A cysteine on a helix, with histidines beside it, marks this site on the target, a fungal-type protein kinase domain-containing protein from Mucorineae. The binder is a 66-residue minibinder.

Target sequence: MRKLPQIAIKTKKHIGECELFTMYFDPILSALLSDPDKNVLLRWSNVTCDETGEMRPDATISKLCQRDFGPSLGFGEVKLARPSTDNHALCHDLLRLAIFAKDTVDINKLQAAMTFQINGYNIVFFLTRLRHDGIYFMQEIGQLTFPRSLEELASFVNLKSIRTLLMVTETFWRLCRPLHDEECWEAKRRPTHPAIYSLIDSTKDRRRFCALRFE

Starting design: SHSGRRVPFPPRRPGDERNYALGDGEFYLRVKSGDDVRYYYIDADGELSEISEQYVIRRIEAVMAS

This is the structural model for those sequences.
Amino acid sequence: MRKLPQIAIKTKKHIGECELFTMYFDPILSALLSDPDKNVLLRWSNVTCDETGEMRPDATISKLCQRDFGPSLGFGEVKLARPSTDNHALCHDLLRLAIFAKDTVDINKLQAAMTFQINGYNIVFFLTRLRHDGIYFMQEIGQLTFPRSLEELASFVNLKSIRTLLMVTETFWRLCRPLHDEECWEAKRRPTHPAIYSLIDSTKDRRRFCALRFE
Amino acid sequence: SHSGRRVPFPPRRPGDERNYALGDGEFYLRVKSGDDVRYYYIDADGELSEISEQYVIRRIEAVMAS
């Protein structure tokens, strides 16, 4: 379901992070990076998982196994575009995404993990995979500005954007999956050094309020 | 070299290639803008320092040896 306004909203108030991803990003991203028939779900849950320790990524792409959340295949971070965004915040998010992606590749024996960073209406997609013994590369594979309205949606549907989105989804489904030959992978993997986790400060994680209560 | 001066995060420009490398405790960014290639180290405080290609290679090799 698309929730875009007819015309771009011009407001003196900030749009919240939850409004940003639910109205503007989730309809397209869920179409590309989730499929109920393949038991893969894009979650905007802001919860911890096995691959992130006590950290809470804004989004997680999860494989479902036996009626439970199984391996993470990717992660996302969301920020409102702010004039005061500084170097520390940008590097912290990039480092978080890199560590989460590496850890899920190692834990779940994936060929690759996909991550994305949303900053305002802009999104950058990354692919992380083991390239050499103990060295993991996180490559930017696409960048897009998402439409702010149904009016802008027509302009967004162009050859460049469509090619980028198709490449992102094709890459995700082809590579963000377990390896067939596990023997080669164990020889090449290296555990994340404990000290590197100190580079992502968990005291800066923010909980999103959920009014629903579960036992 | 420890001459890594804090620099702002490089702005994104059309046609840039950005690649990141994560080793055991090291995080690096490589930005290629046409023929211009620059390397950055990202420290524990999230600060960027511009470094040489040879420094990056030596640090990656050290991570692989540990």
């Amino acid at each position: 379901m698309r929730k875009l306004p007819q015309i771009a909203i011009k407001t003196k108030k900030h749009i919240g992070e939850c409004e940003l991803f639910t109205m503007y990003f989730d309809p397209i991203l869920s179409a590309l990076l989730s499929d109920p028939d393949k038991n893969v779900l894009l979650r905007w849950s802001n919860v911890t998982c096995d691959e992130t320790g006590e950290m809470r990524p804004d989004a997680t792409i999860s494989k479902l196994c036996q009626r439970d959340f199984g391996p993470s295949l990717g992660f996302g971070e969301v920020k409102l575009a702010r004039p005061s965004t500084d170097n520390h915040a940008l590097c912290h998010d990039l480092l978080r995404l890199a560590i989460f992606a590496k850890d899920t590749v190692d834990i779940n024996k994936l060929q690759a993990a996909m991550t994305f960073q949303i900053n305002g209406y802009n999104i950058v997609f990354f692919l992380t995979r083991l390239r050499h013994d103990g060295i993991y590369f996180m490559q930017e594979i696409g960048q897009l500005t998402f439409p702010r309205s149904l009016e802008e949606l027509a302009s967004f549907v162009n050859l460049k954007s469509i090619r980028t989105l198709l490449m992102v989804t094709e890459t995700f489904w082809r590579l963000c999956r377990p390896l067939h030959d596990e023997e080669c992978w164990e020889a090449k993997r290296r555990p994340t050094h404990p000290a590197i986790y100190s580079l992502i400060d968990s005291t800066k994680d923010r909980r999103r309020f959920c009014a629903l209560r579960f036992e | 070299s420890h001459s890594g001066r804090r620099v702002p995060f490089p702005p994104r420009r059309p046609g840039d290639e950005r690649n990141y490398a994560l080793g055991d405790g090291e995080f690096y960014l490589r930005v290629k803008s046409g023929d211009d290639v620059r390397y950055y180290y990202i420290d524990a405080d999230g600060e960027l320092s511009e470094i040489s290609e040879q420094y990056v290679i030596r640090r990656i090799e050290a991570v692989m040896a540990s």

All structures and outcomes here are computed, not measured, with each variant judged on its predicted interface. Each is compared with the working design, the best one so far.

## Variant 1

Q: What do F27V, in the binder's second strand, and the loop edit D45T do together?

A: The predicted effect is neutral, and neither is kept. Binder Phe27 rests against target Leu94, Leu95, Ala98 and Met138, while valine only grazes the first three. Position 45 still hydrogen-bonds to target His88 through its backbone. New contacts from binder Arg12 and Arg18 may offset the lost packing.

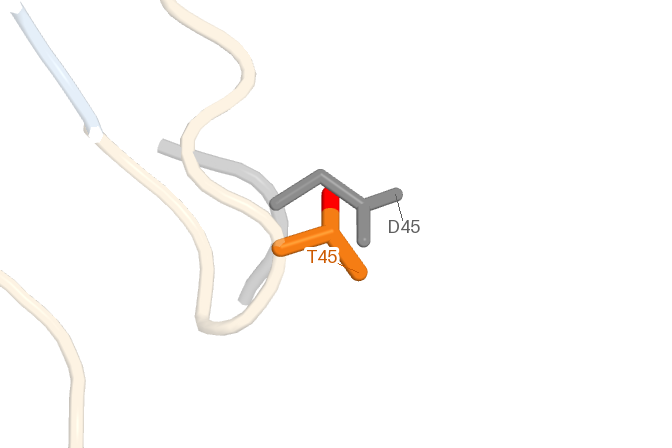
D45T is shown with the old side chain gray and the new one orange; target residues, blue in close-ups, are too distant to appear. Dashes in these pictures mark polar contacts in a single prediction; the text goes by what most predictions agree on, which may be fewer bonds.

## Variant 2

Q: How does F27Y fare alongside the helix edit M64I?

A: It ranks worse. Binder Phe27 and Met64 originally meet nonpolar surfaces, the latter at target Ile135. Burying tyrosine's hydroxyl could be costly, but the variant cannot be placed reliably, and neither edit can be blamed alone.

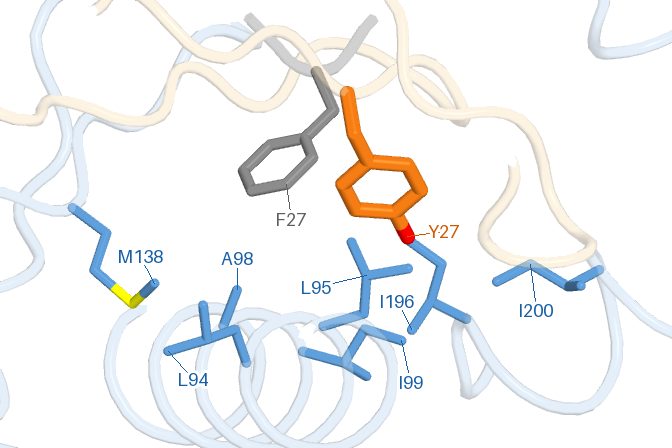
F27Y is shown with target residues including Leu94, Leu95, Ala98 and Met138.

## Variant 3

Q: What follows from R18L, in the first strand?

A: The predicted effect is negative. Leucine preserves the backbone hydrogen bond with target Glu140 but loses arginine's packing against it, and the binder shifts. A nonpolar side chain is probably a poorer neighbor for this acidic residue.

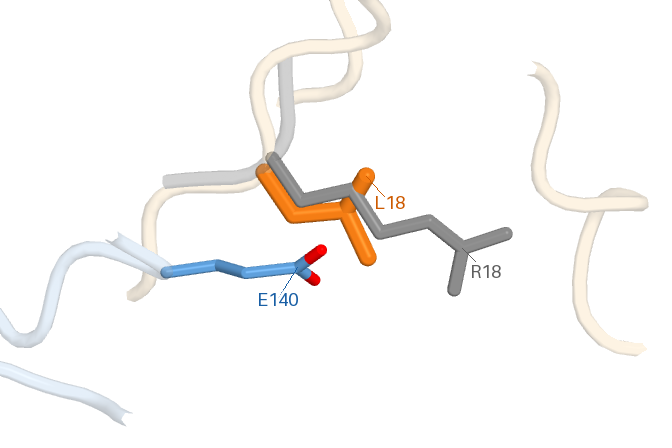
R18L is shown beside target Glu140.

## Variant 4

Q: How does R18A compare?

A: It ranks far worse, with no dependable pose. Alanine's methyl group presumably offers target Glu140 little of the surface that arginine provides.

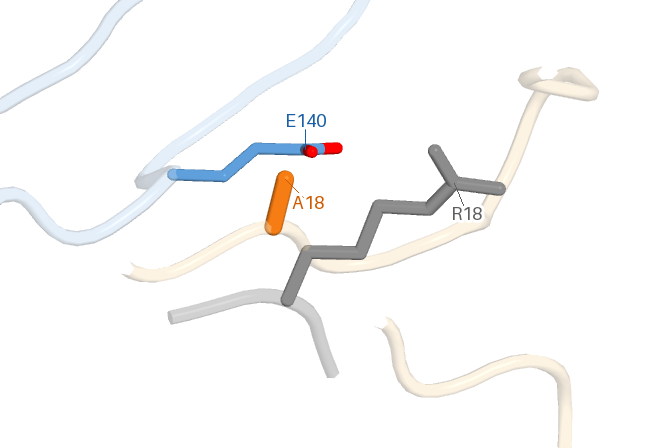
R18A is shown beside target Glu140.

## Variant 5

Q: What happens with L22G in the first strand and L48D in the fourth?

A: The predicted effect is strongly negative, and the binder's placement becomes uncertain. Binder Leu22 normally nestles among target Ala98, Ile99, Lys102 and Ile196, while binder Leu48 covers target Cys91. Glycine removes a hydrophobic side chain and aspartate brings charge to a nonpolar contact, so either could be responsible.

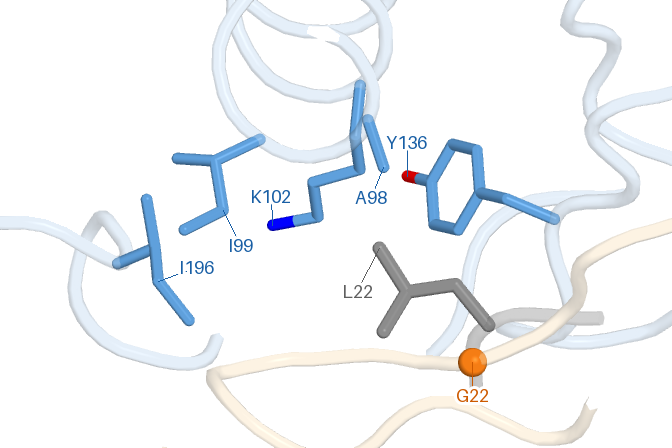
L22G is shown with target Ala98, Ile99, Lys102, Tyr136 and Ile196.

## Variant 6

Q: Where does the loop edit R12N rank?

A: It ranks worse. Binder Arg12 lies against target Val124 and forms a salt bridge with Glu140. Short, neutral asparagine cannot form that bridge, a likely explanation, though its own contacts are unresolved.

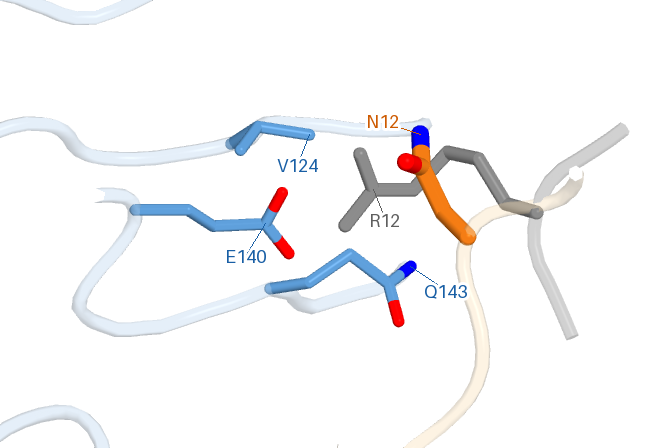
R12N is shown with target Val124, Glu140 and Gln143.

## Variant 7

Q: What does R18K, which retains the positive charge, do?

A: Its predicted effect is negative, and no trustworthy pose emerges. With leucine, alanine and lysine all falling short, the contact with target Glu140 seems to depend on arginine's reach and flat guanidinium group, beyond charge alone.

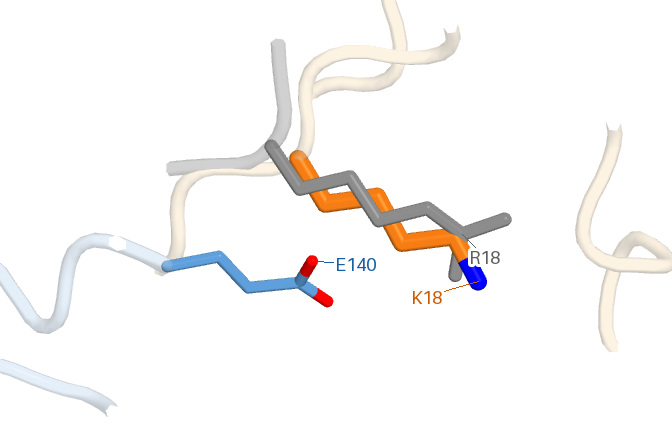
R18K is shown beside target Glu140.

## Variant 8

Q: How does a larger ring fare in F27W?

A: The ranking is about unchanged, so phenylalanine stays. Tryptophan keeps target Leu95 and Ala98 but trades Leu94 and Met138 for Ile99 as the binder shifts. This hydrophobic patch appears to allow more than one arrangement.

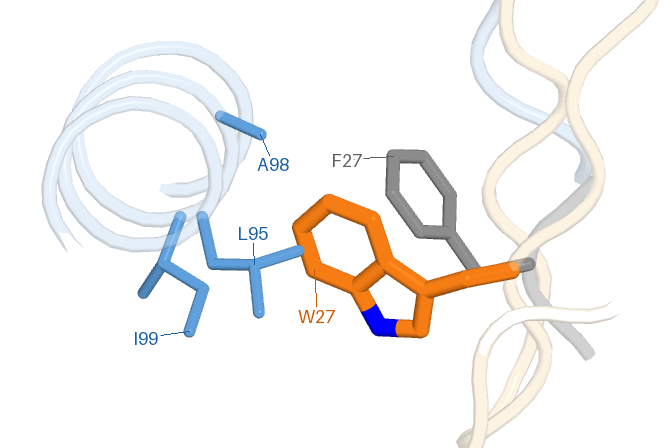
F27W is shown with target Leu95, Ala98 and Ile99, the old binder overlaid on the new pose.

## Variant 9

Q: What comes of I42F, in the third strand, with L48Y?

A: The pair ranks worse. Beforehand, binder Leu48 sits against target Cys91 and binder Ile42 just brushes it. Two aromatic rings may crowd that spot, although the pose is too uncertain to confirm a clash.

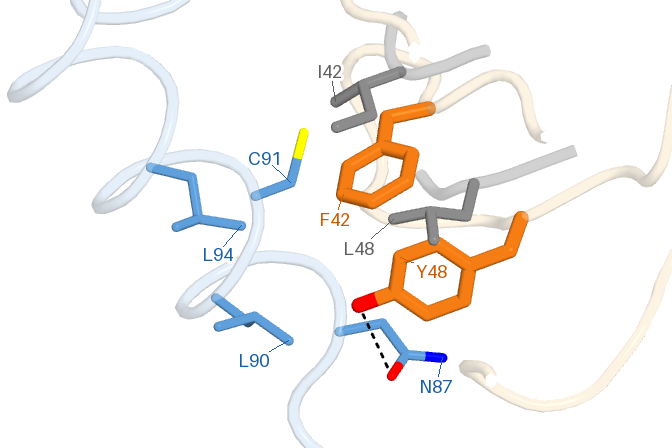
L48Y and I42F are shown with target Asn87, Leu90, Cys91 and Leu94.

## Variant 10

Q: What about F9M, in a loop, with Y20M, in the first strand?

A: The predicted effect is negative. Both positions keep their backbone hydrogen bonds, but position 9 loses target Leu94, and position 20 loses target Phe126 and the hydrogen bond to Glu140. Flexible methionine has neither ring nor hydroxyl, which plausibly explains the losses, though each edit's share is unknown.

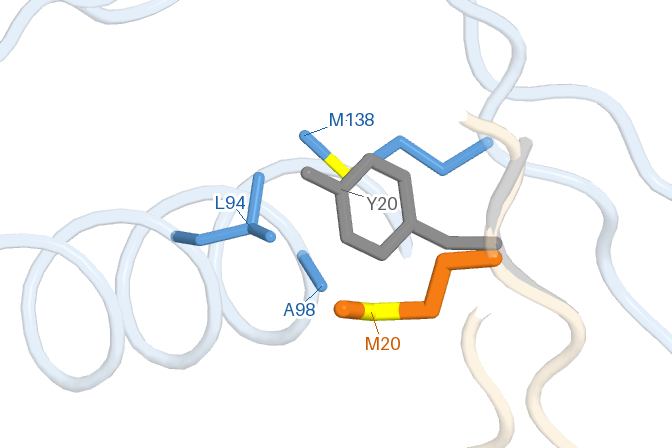
Y20M is overlaid on the new pose with target Leu94, Ala98 and Met138.

## Variant 11

Q: How does L29Q, in the second strand, fare with L48V?

A: This variant ranks better and becomes the working design. Position 29 has no lasting target contact before or after, and the smaller Val48 only skims target Cys91. The binder shifts, and its Arg18 gains a salt bridge with target Glu140. That may help, but the bridge also appears in neutral variants, and neither edit can take sole credit.

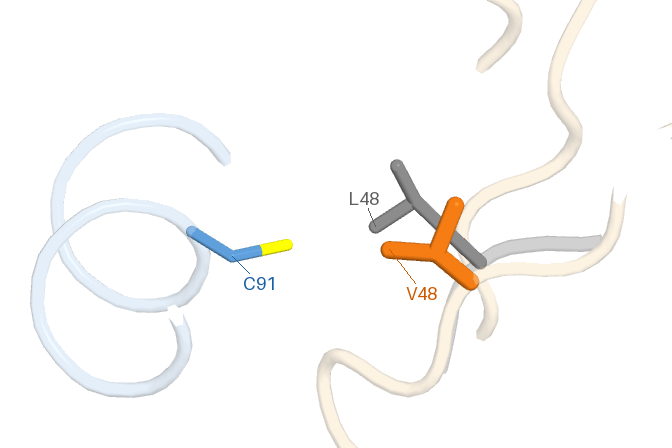
L48V is overlaid on the new pose beside target Cys91.

## Variant 12

Q: What results from F27L with the helix edit Q54E?

A: The pair ranks worse. Binder Leu27 holds target Leu94 and Leu95 but loses Ala98 and Met138, while position 54 stays off the interface. Binder Phe9 also loses its backbone hydrogen bond to target Asn87. Since the variant carrying Val27 holds level, reduced packing at 27 is an incomplete explanation.

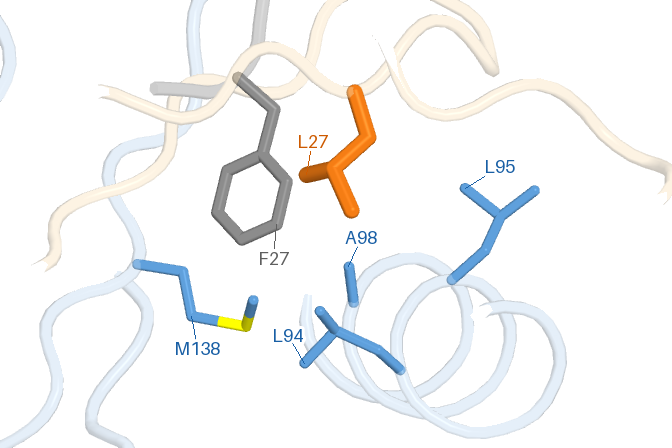
F27L is shown with target Leu94, Leu95, Ala98 and Met138.

## Variant 13

Q: What do the loop edits P11G and S66D do?

A: Their predicted effect is negative. The pose moves, but neither position steadily touches the target before or after, so the contacts do not explain the result.

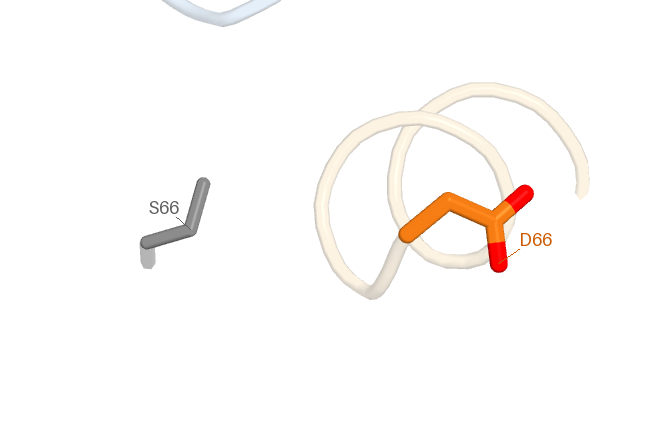
S66D is overlaid on the new pose, with no target residue near enough to draw.

## Variant 14

Q: Where does G46S, in the fourth strand, rank?

A: It ranks far better and joins the working design. Glycine makes only glancing contact with the target helix, whereas serine fits against target His88, Cys91 and His92 and hydrogen-bonds to His92. A small polar side chain seems to fill the gap while giving the histidine a partner.

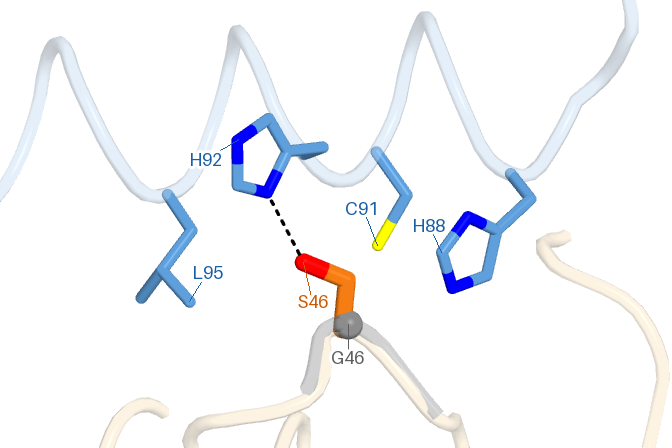
G46S is overlaid on the new pose with target His88, Cys91, His92 and Leu95.

## Variant 15

Q: What happens when the loop edit D24N accompanies M64Q?

A: The ranking holds about level, and neither is kept. Position 24 grazes target Gly134 either way. Binder Met64 now lies against target His132, Ile135 and Leu199, while polar glutamine scarcely reaches His132, suggesting that this packing is dispensable.

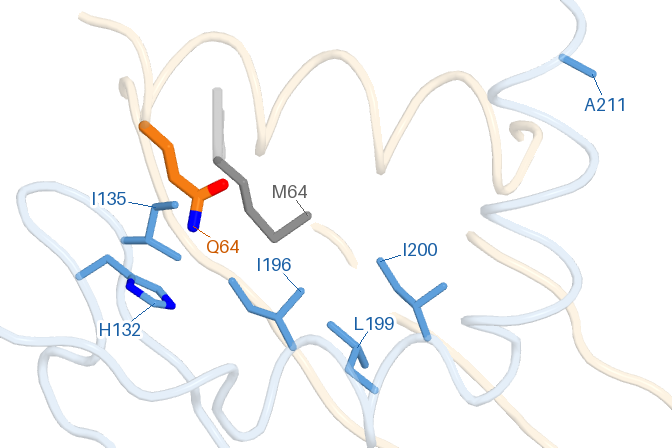
M64Q is shown with target residues including His132, Ile135 and Leu199.

## Variant 16

Q: How does G23I, in the first strand, fare?

A: The predicted effect is positive, and the edit is carried forward. Glycine brushes target Gly134, and isoleucine adds only a light touch on Ile135. However, binder Asp24 gains a backbone hydrogen bond with target Gly134, and binder Val63 settles against the same residue. Beta-branched isoleucine favors strand geometry, so it may work by steadying its neighbors.

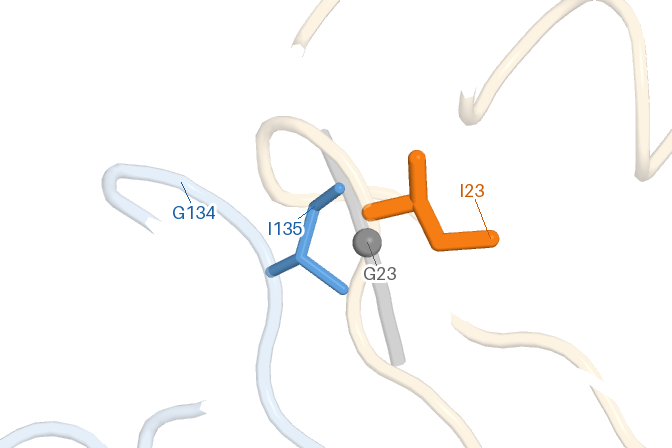
G23I is shown with target Gly134 and Ile135.

## Variant 17

Q: What does F9L do?

A: It ranks about the same, so phenylalanine remains. Leucine keeps target Cys91 but gives up packing on Asn87 and Leu94, along with the backbone hydrogen bond to Asn87. A new hydrogen bond from binder Ser46 to the backbone of target His92 may compensate.

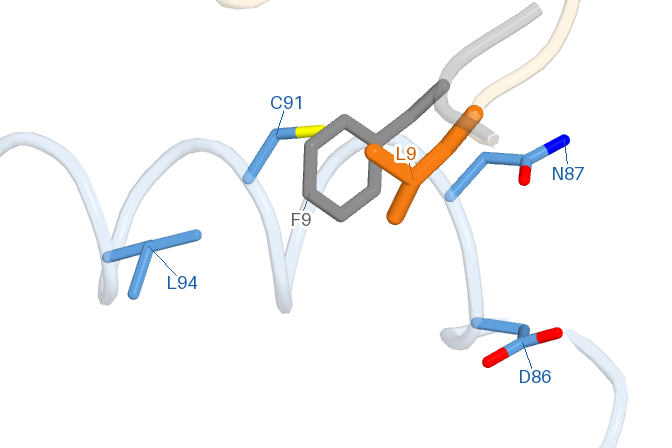
F9L is shown with target Asp86, Asn87, Cys91 and Leu94.

## The design and its target

The best design overall carries G23I, L29Q, G46S and L48V. It ranks far better than the start, and its interface is predicted with confidence.

Final sequence: SHSGRRVPFPPRRPGDERNYALIDGEFYQRVKSGDDVRYYYIDADSEVSEISEQYVIRRIEAVMAS

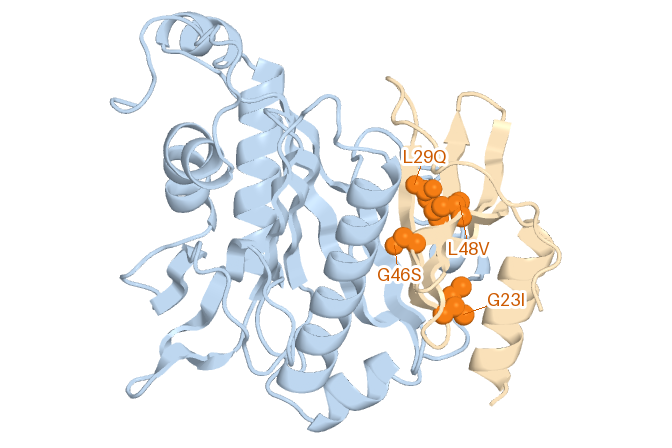
The whole final complex is shown with the target pale blue, the binder pale orange and the side chains that differ from the start as orange spheres.

The predictions favor a binder whose first strand and adjoining loop pair with the target backbone at Met138, Tyr136 and Gly134. Along that binder strand, they favor Tyr20 for its ring and hydroxyl, hydrophobic Leu22, and strand-forming Ile23, although positions 20 and 22 are tested only in paired edits. Target Glu140 is best served by arginines at binder positions 12 and 18, and even lysine falls short at 18.

Against the target helix, the clearest preference is for small, hydrogen-bonding serine at binder position 46, facing target His92. Binder positions 9 and 27 supply hydrophobic packing with some freedom of shape, and binder Ile60 and Val63 cover target Ile135. The predictions argue against replacing either arginine and, more tentatively, against stripping the side chain from Leu22 or bringing charge or bulky rings toward target Cys91 from the binder's third and fourth strands.